Nanobody variants against small ribosomal subunit protein uS15

Target sequence: MDQSERSAVIEEYRTHEGDSGSSEVQIALLTARIAELTEHLREHKHDHSSRRGLLKMVGQRRRLLNYLNSEDVNRYREIISKLGLRK

Starting nanobody, numbered sequentially rather than by an antibody scheme: EVQLVESGGGVVQPGGSLRLSCAASGFTVRNATMYWYRQAAGIERELIASINVFGRTKYVDSVKGRFTISRDNSENTMYLQMNSLRAEDTGLYYCAALAFLSVDSSPHEYWGQGTLVTVSS

The two are predicted to dock like this:
Amino acid sequence: MDQSERSAVIEEYRTHEGDSGSSEVQIALLTARIAELTEHLREHKHDHSSRRGLLKMVGQRRRLLNYLNSEDVNRYREIISKLGLRK
Amino acid sequence: EVQLVESGGGVVQPGGSLRLSCAASGFTVRNATMYWYRQAAGIERELIASINVFGRTKYVDSVKGRFTISRDNSENTMYLQMNSLRAEDTGLYYCAALAFLSVDSSPHEYWGQGTLVTVSS
């Protein structure tokens, strides 16, 4: 994911104009990175370093989603819906 | 449940065009890597085009310049525009997706049932 792609994700998922670090933005960035690494590993099956990074990011996203769900279920439902994820 | 439903296949003469559609439900195409595969009789299924979550497209050489993959996030649908069709393009065309369905699960591959494209004079 290059810088312009990262900025596009931040802009798409920000909750307000100055938001660059909210749970929603972090979850969206992790989701994009997970998708990118999953695609990469289909083409590079022996890249064990990237596989470890993928598993770490999946865990990080899960923790952020759990946190958001406990703090504000409406925000959780909104980001799940927008990202196309399911419980 | 996840479903991918292809449509738009048919019989067309060499040099003709077809537009295939892959309607998705159960996930959002915006956040999945989407693929078109084709399978001619007696041959292994071949990846021919892909579009990733950033909109980057890839094509095999045999279709490059003739086929265009795209998606419409508002319709939750992926497309394959096929121009300058050749007899060699005859086959069953599948859409596929690599997507996360559950917040706790690994990504899964999902497949449509295919739509038949026949290029014959």

Every structure and every effect on binding described here comes from computation, not from experiment.

1. Problem: The starting nanobody is the current lead. What does G26A + F27Y + V103W do to it? Solution: Predicted binding is about the same, so the lead stays. In CDR1, A26 loses the backbone hydrogen bond to target R86, and Y27 only grazes target G84. In CDR3, W103 packs more broadly than valine and hydrogen-bonds to target Y76, but gives up its backbone bond to target R86. Gains and losses may cancel.

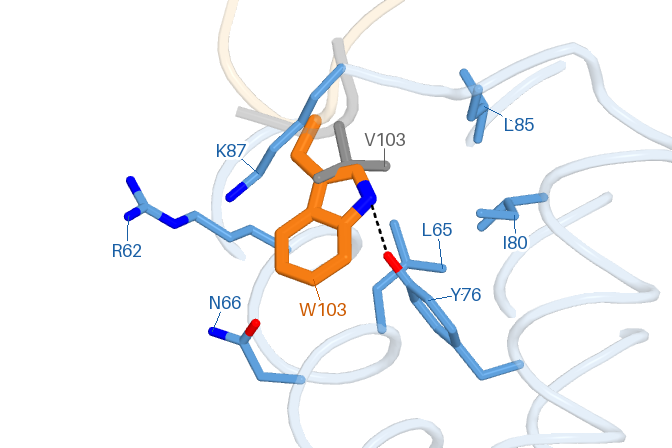
V103W near target R62, L65, N66 and Y76, with the old side chain gray, the new one orange and target residues blue. Throughout, dashed lines are the polar contacts of just the one model drawn; the text counts only contacts that most of the models share.

2. Problem: How does F54K + F100T + V103W compare with the current lead? Solution: It is predicted to be tolerated but is not kept. F54 lies against target M1, E5, A32 and E36, whereas K54 retains only E5. T100 adds hydrogen bonds to target T38 and R61, and W103 again spreads widely. The nanobody shifts, and its N31 lets go of target K82 and L83, so the individual effects are hard to separate.

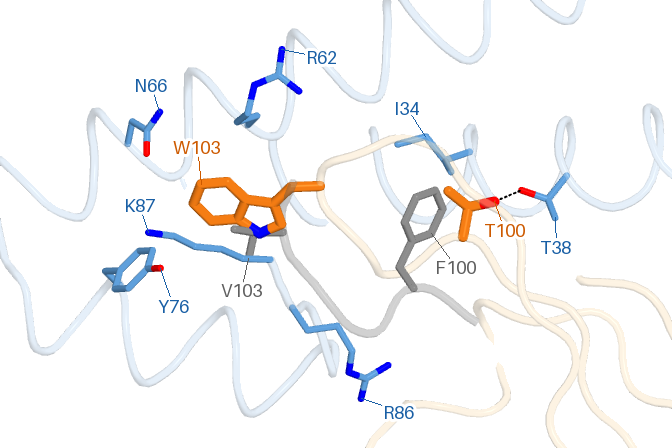
V103W and F100T with target I34, T38, R62, Y76 and R86.

3. Problem: What follows from M34T + F100Q + P107I? Solution: Binding is predicted to change little, and the lead stands. Q100 trades packing on target I34 for a hydrogen bond to target R61, while I107 covers target I34 and A35 as well as proline's partner, T38. Binder position 34 has no stable contact before or after. Elsewhere, K58 loses its salt bridge to target E43, and L98 leaves target T38.

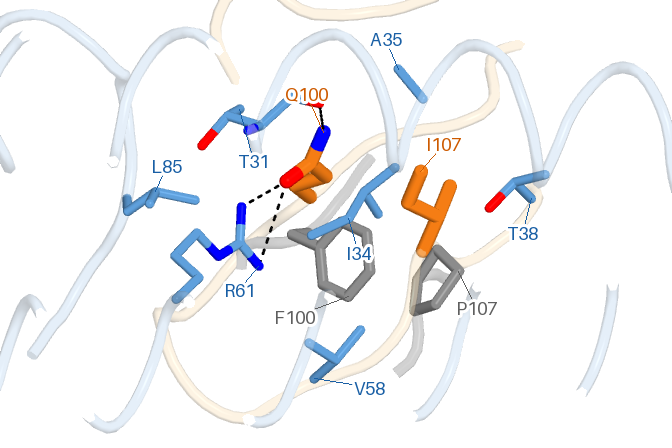
F100Q and P107I with target I34, A35, T38 and R61.

4. Problem: How does the design R56K + K58E + L98Q fare? Solution: It is predicted to bind more weakly and is dropped. In the current lead, R56 and K58 form salt bridges with target E5 and E43, and L98 rests on target T38 and R42. The variant cannot be placed reliably. Charge repulsion at binder position 58 and lost hydrophobic packing at 98 are plausible causes, but neither is isolated.

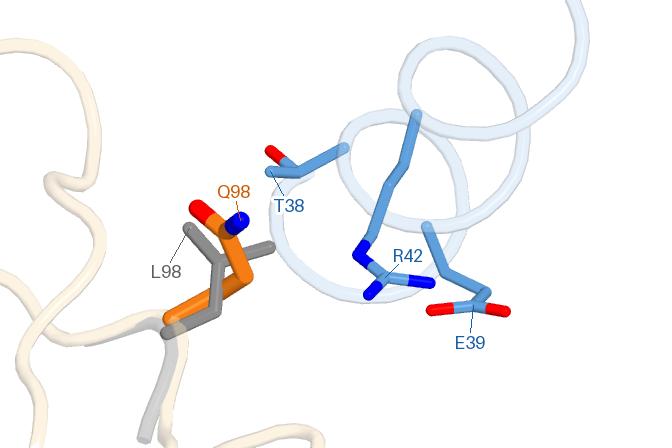
L98Q with target T38, E39 and R42.

5. Problem: What is the effect of T33S + F54L + R56K? Solution: These replacements are predicted to weaken binding, so none is kept. T33 ordinarily touches target E39, while F54 and R56 both engage target E5 near the start of the chain. Each replacement preserves the general chemistry but is smaller, which suggests that reach or shape matters. No dependable model of the complex is available to check this.

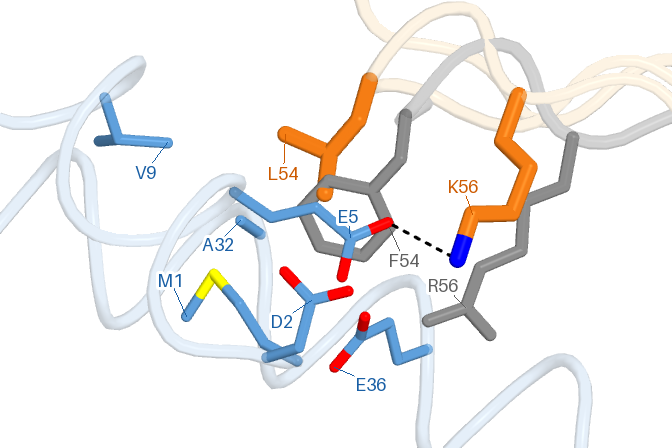
F54L and R56K with target M1, E5, A32 and E36.

6. Problem: What happens with G26R alone? Solution: The predicted effect is neutral, leaving the lead in place. The backbone hydrogen bond to target R86 disappears, and the new arginine sits near that residue's like charge. The contacts look less favorable, yet this edge of the interface seems to contribute little.

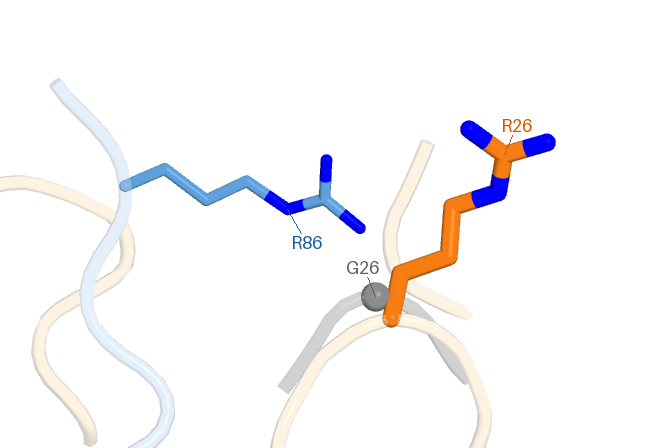
G26R beside target R86.

7. Problem: Where does R30L + F54L + R56Q stand against the current lead? Solution: It is predicted to bind far more weakly and is discarded. It removes the arginines that pair with target E12 and E5, along with the aromatic ring of F54. Losing charge complementarity to this acidic helix is a likely cause, though the variant's placement is too uncertain to confirm it.

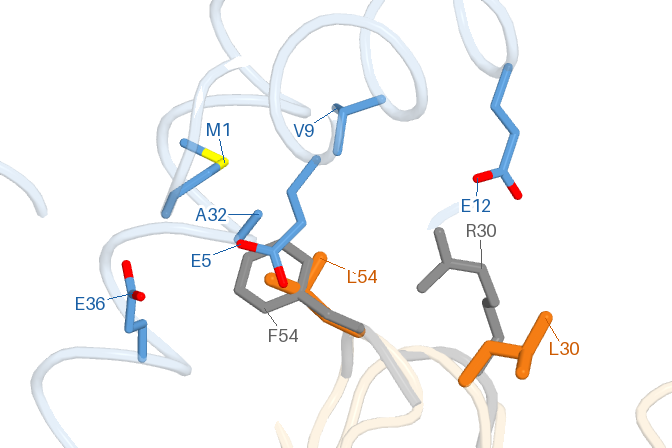
F54L and R30L laid onto the earlier design's pose, with target M1, E5, E12 and A32.

8. Problem: How does N52K affect binding? Solution: It is predicted to be damaging, and N52 stays. This CDR2 asparagine only brushes target E39, so lysine might seem to offer a salt bridge. The variant, however, has no reliable bound arrangement, and the contacts do not explain the result. The longer side chain may simply not fit.

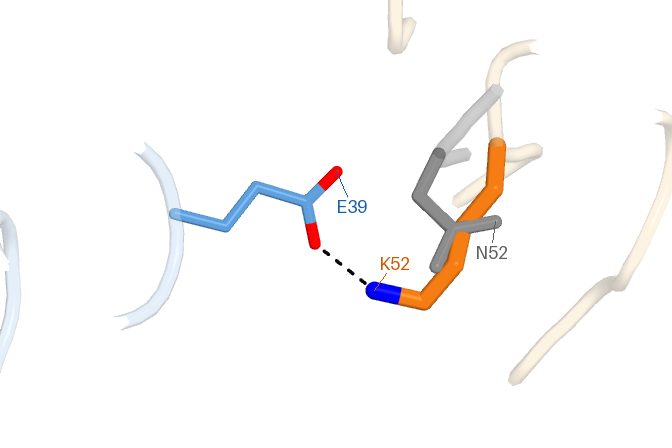
N52K beside target E39.

9. Problem: What does G26T do? Solution: It is predicted to be tolerated, without displacing the lead. The backbone bond to target R86 fades to a glancing contact. N31 also loses its bond to target K82, and K58 its salt bridge to target E43, suggesting that none of these interactions is essential.

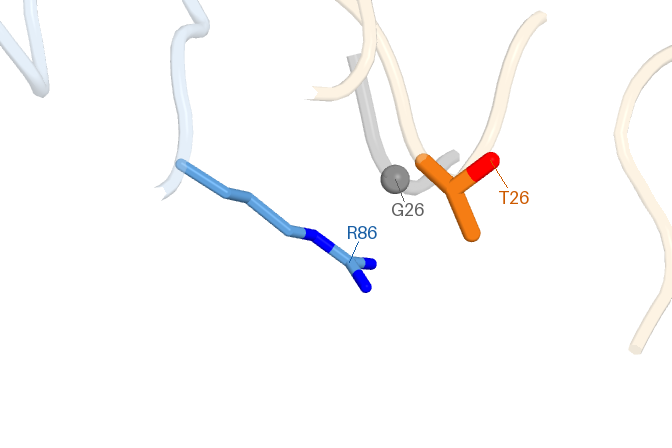
G26T beside target R86.

10. Problem: How does N31W compare with the current lead? Solution: It is predicted to bind far more tightly and becomes the lead. N31 hydrogen-bonds to target Y13 and the backbone of target K82 and L83. Tryptophan gives up the backbone bonds, keeps a bond to Y13, and nestles against target V9, Y13, T31, A32 and L83. Its large ring probably buries a mostly nonpolar patch between helices that asparagine cannot fill, while still offering a hydrogen-bond donor.

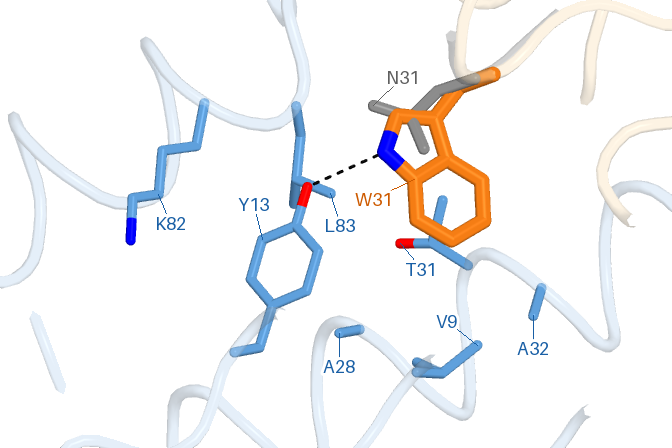
N31W among target V9, Y13, T31, A32 and L83.

11. Problem: With W31 in place, what follows from T28G? Solution: Weaker binding is predicted, so T28 is retained. Threonine lightly touches target L83 and G84, and glycine reaches only G84. Farther away, L98 loses contact with target T38, and V103 with target K87. So little is lost locally that added flexibility in CDR1 may be the cause.

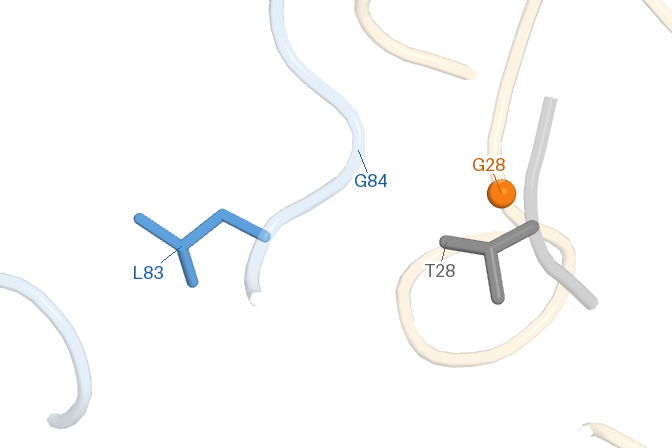
T28G with target L83 and G84.

12. Problem: What is the effect of S106P? Solution: Proline is predicted to strengthen binding and joins the current lead. Serine at this CDR3 position meets target L54, whereas proline meets both L54 and V58. A nonpolar ring suits this hydrophobic helix surface, and its restricted backbone may also steady the loop.

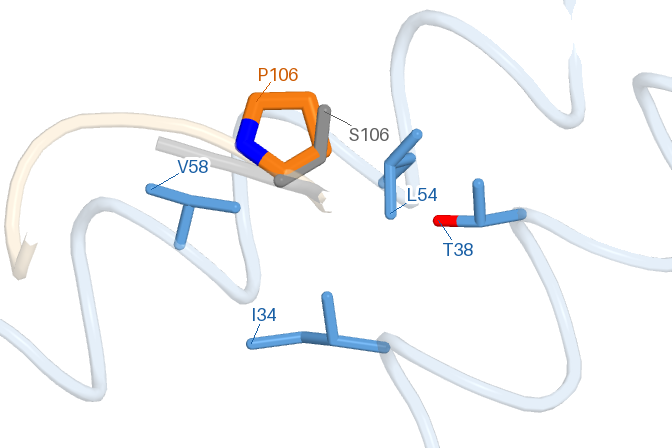
S106P with target I34, T38, L54 and V58.

13. Problem: How does F100Q + L101T + E109D fare? Solution: The set is predicted to be advantageous, and all three replacements carry forward. F100 now lies against target T31, I34, A35, R61 and L85; glutamine instead hydrogen-bonds to R61 and the backbone of T31. T101 keeps the backbone pairing with target R86, and D109 the salt bridge to target R42. T33 and Y35 gain hydrogen bonds to target E39 and R42, although L98 and P106 lose some packing. Better polar matching may explain the gain, but no single replacement can be credited, and F100Q also appears in the neutral design 3.

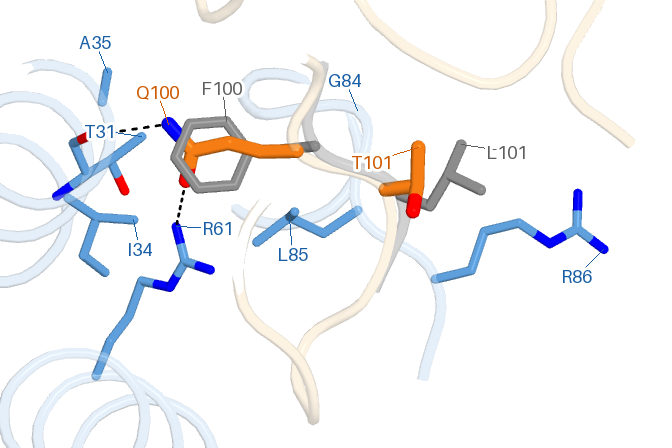
F100Q and L101T with target T31, I34, R61 and R86.

14. Problem: What happens with T33H + N52H + Q100N? Solution: This design is predicted to bind more weakly and is set aside. H33 swaps threonine's hydrogen bond to target E39 for one to the backbone of target A35, and H52 leans on target E36. The shorter N100 still reaches target R61 but misses the backbone of target T31. The lost bonds may outweigh the new contacts, though the cause is not isolated.

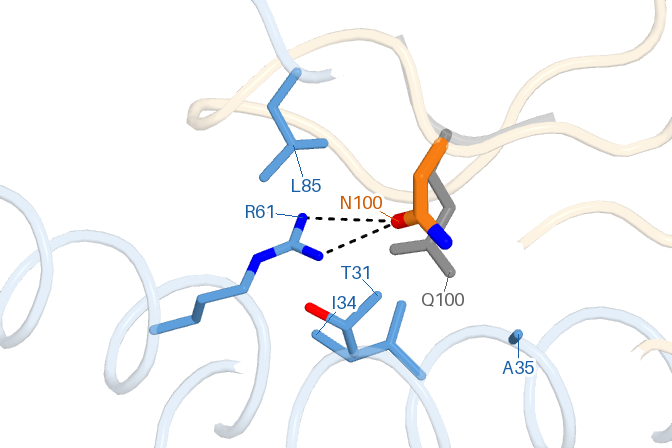
Q100N with target T31, I34, A35 and R61.

15. Problem: What does W31R + T33I + R56I do to the current lead? Solution: It is predicted to weaken binding greatly, and the lead stands. R31 forms a salt bridge with target E12 and still bonds to target Y13, but loses tryptophan's packing against target V9, Y13, T31 and A32. I33 has no hydroxyl to offer target E39, and I56 forfeits salt bridges to target D2 and E5. Given design 10, losing the tryptophan probably contributes, though all three may matter.

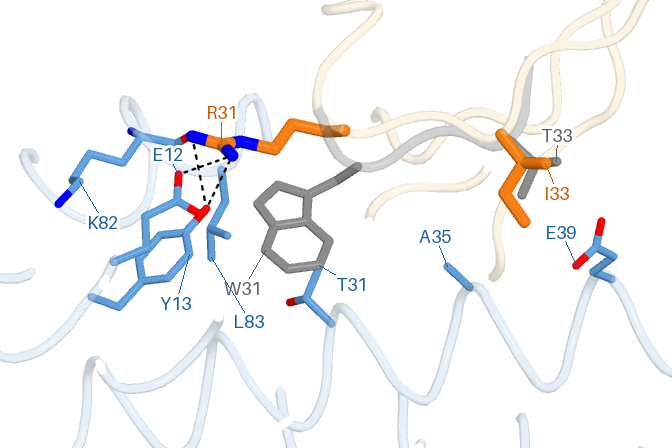
W31R and T33I with target E12, Y13, A35, E39 and L83.

16. Problem: How does T28S affect binding? Solution: No real change is predicted, and T28 stays. Threonine now rests against target L83, while serine only skims target K82, L83 and G84. That packing therefore seems dispensable, which supports the idea that glycine's cost in design 11 comes from loop flexibility.

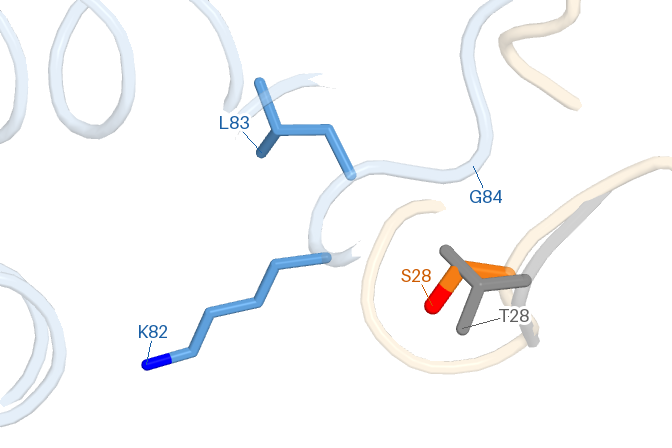
T28S with target K82, L83 and G84.

17. Problem: What follows from P107Q? Solution: The replacement is predicted to be damaging and is not adopted. Proline sits on target I34 and T38, whereas glutamine touches A35 and T38. T33 also loses its hold on target E39, and P106 on target L55. Since isoleucine keeps the I34 contact in the neutral design 3, this site appears to prefer a nonpolar side chain.

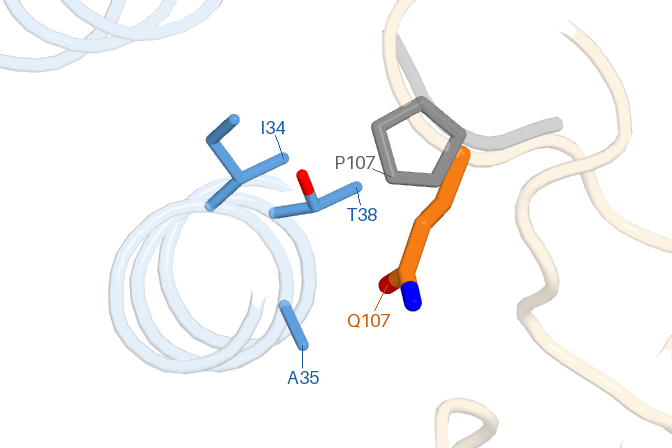
P107Q with target I34, A35 and T38.

18. Problem: How does R30N compare with the current lead? Solution: It is predicted to bind more weakly, so R30 remains. Arginine forms a salt bridge with target E12, while the shorter, neutral asparagine finds no lasting partner. Nearby CDR1 contacts also rearrange, but the missing charge pair is the simplest explanation and agrees with design 7.

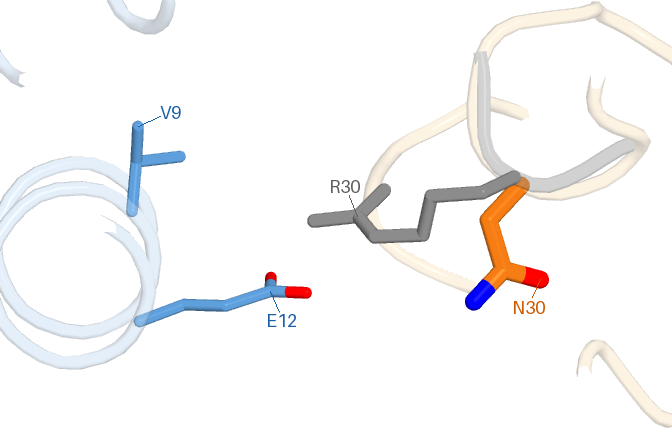
R30N with target V9 and E12.

19. Problem: What is the effect of S102R + D104I + D109Q? Solution: The design is predicted to be tolerated, and the lead is unchanged. R102 bonds to the backbone of target K87 but approaches the positive charge of target R86. Binder position 104 makes only marginal contact either way. Q109 loses the salt bridge to target R42, perhaps offset by new packing of L98 on that residue and Q100 on target I34.

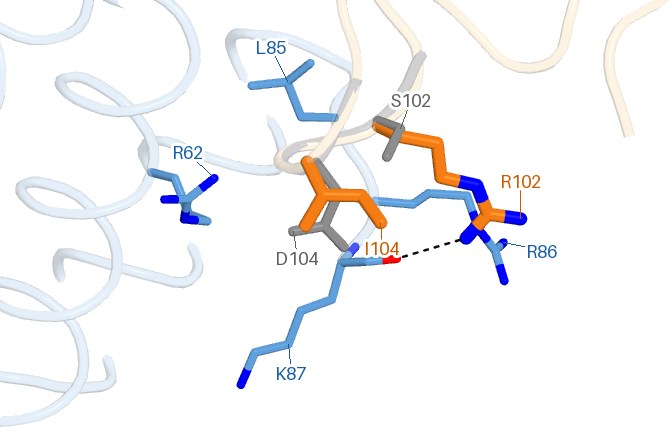
S102R and D104I with target R62, L85, R86 and K87.

The best overall is design 13, which carries N31W + F100Q + L101T + S106P + E109D and is predicted to bind far more tightly than the starting nanobody.

Final sequence: EVQLVESGGGVVQPGGSLRLSCAASGFTVRWATMYWYRQAAGIERELIASINVFGRTKYVDSVKGRFTISRDNSENTMYLQMNSLRAEDTGLYYCAALAQTSVDSPPHDYWGQGTLVTVSS

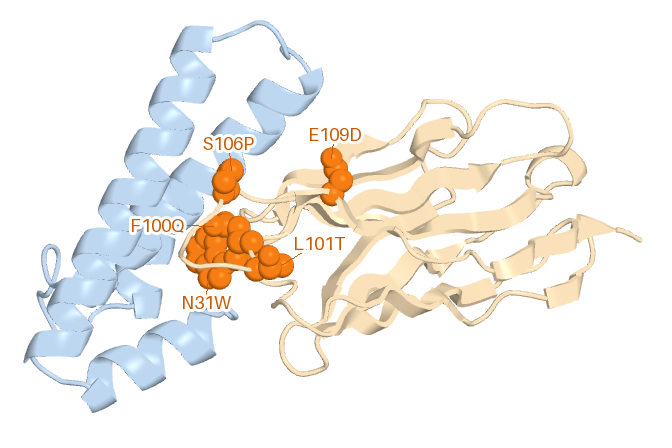
The whole final complex, with the target pale blue, the binder pale orange and side chains that differ from the start as orange spheres.

Above all, the predictions favor tryptophan at binder position 31, where it covers target V9, Y13, T31, A32 and L83 and hydrogen-bonds to Y13. Nearby, they favor arginines facing the target's acidic first residues: R30 toward E12, and R56 toward D2 and E5. The case for R56 is less direct, because every design that replaces it has weaker predicted binding but also carries other replacements. V53 and F54 add packing, while T33 bonds to target E39, and Y35 and framework Y37 bond to target R42.

In CDR3, the predictions favor proline at 106 against the hydrophobic surface around target L54, and a nonpolar residue at 107 against target I34 and T38. Glutamine at 100 is long enough to link target T31 and R61, though its benefit appears only in combination. T101 and V103 pair with target R86 through their backbones. Binder position 26 is permissive, and 102, 104 and 109 tolerate a joint change.

The predictions argue against glycine at binder position 28, lysine at 52, glutamine at 107 and removal of the charge at 30. The largest predicted losses come from designs that give up an aromatic contact and an arginine salt bridge together.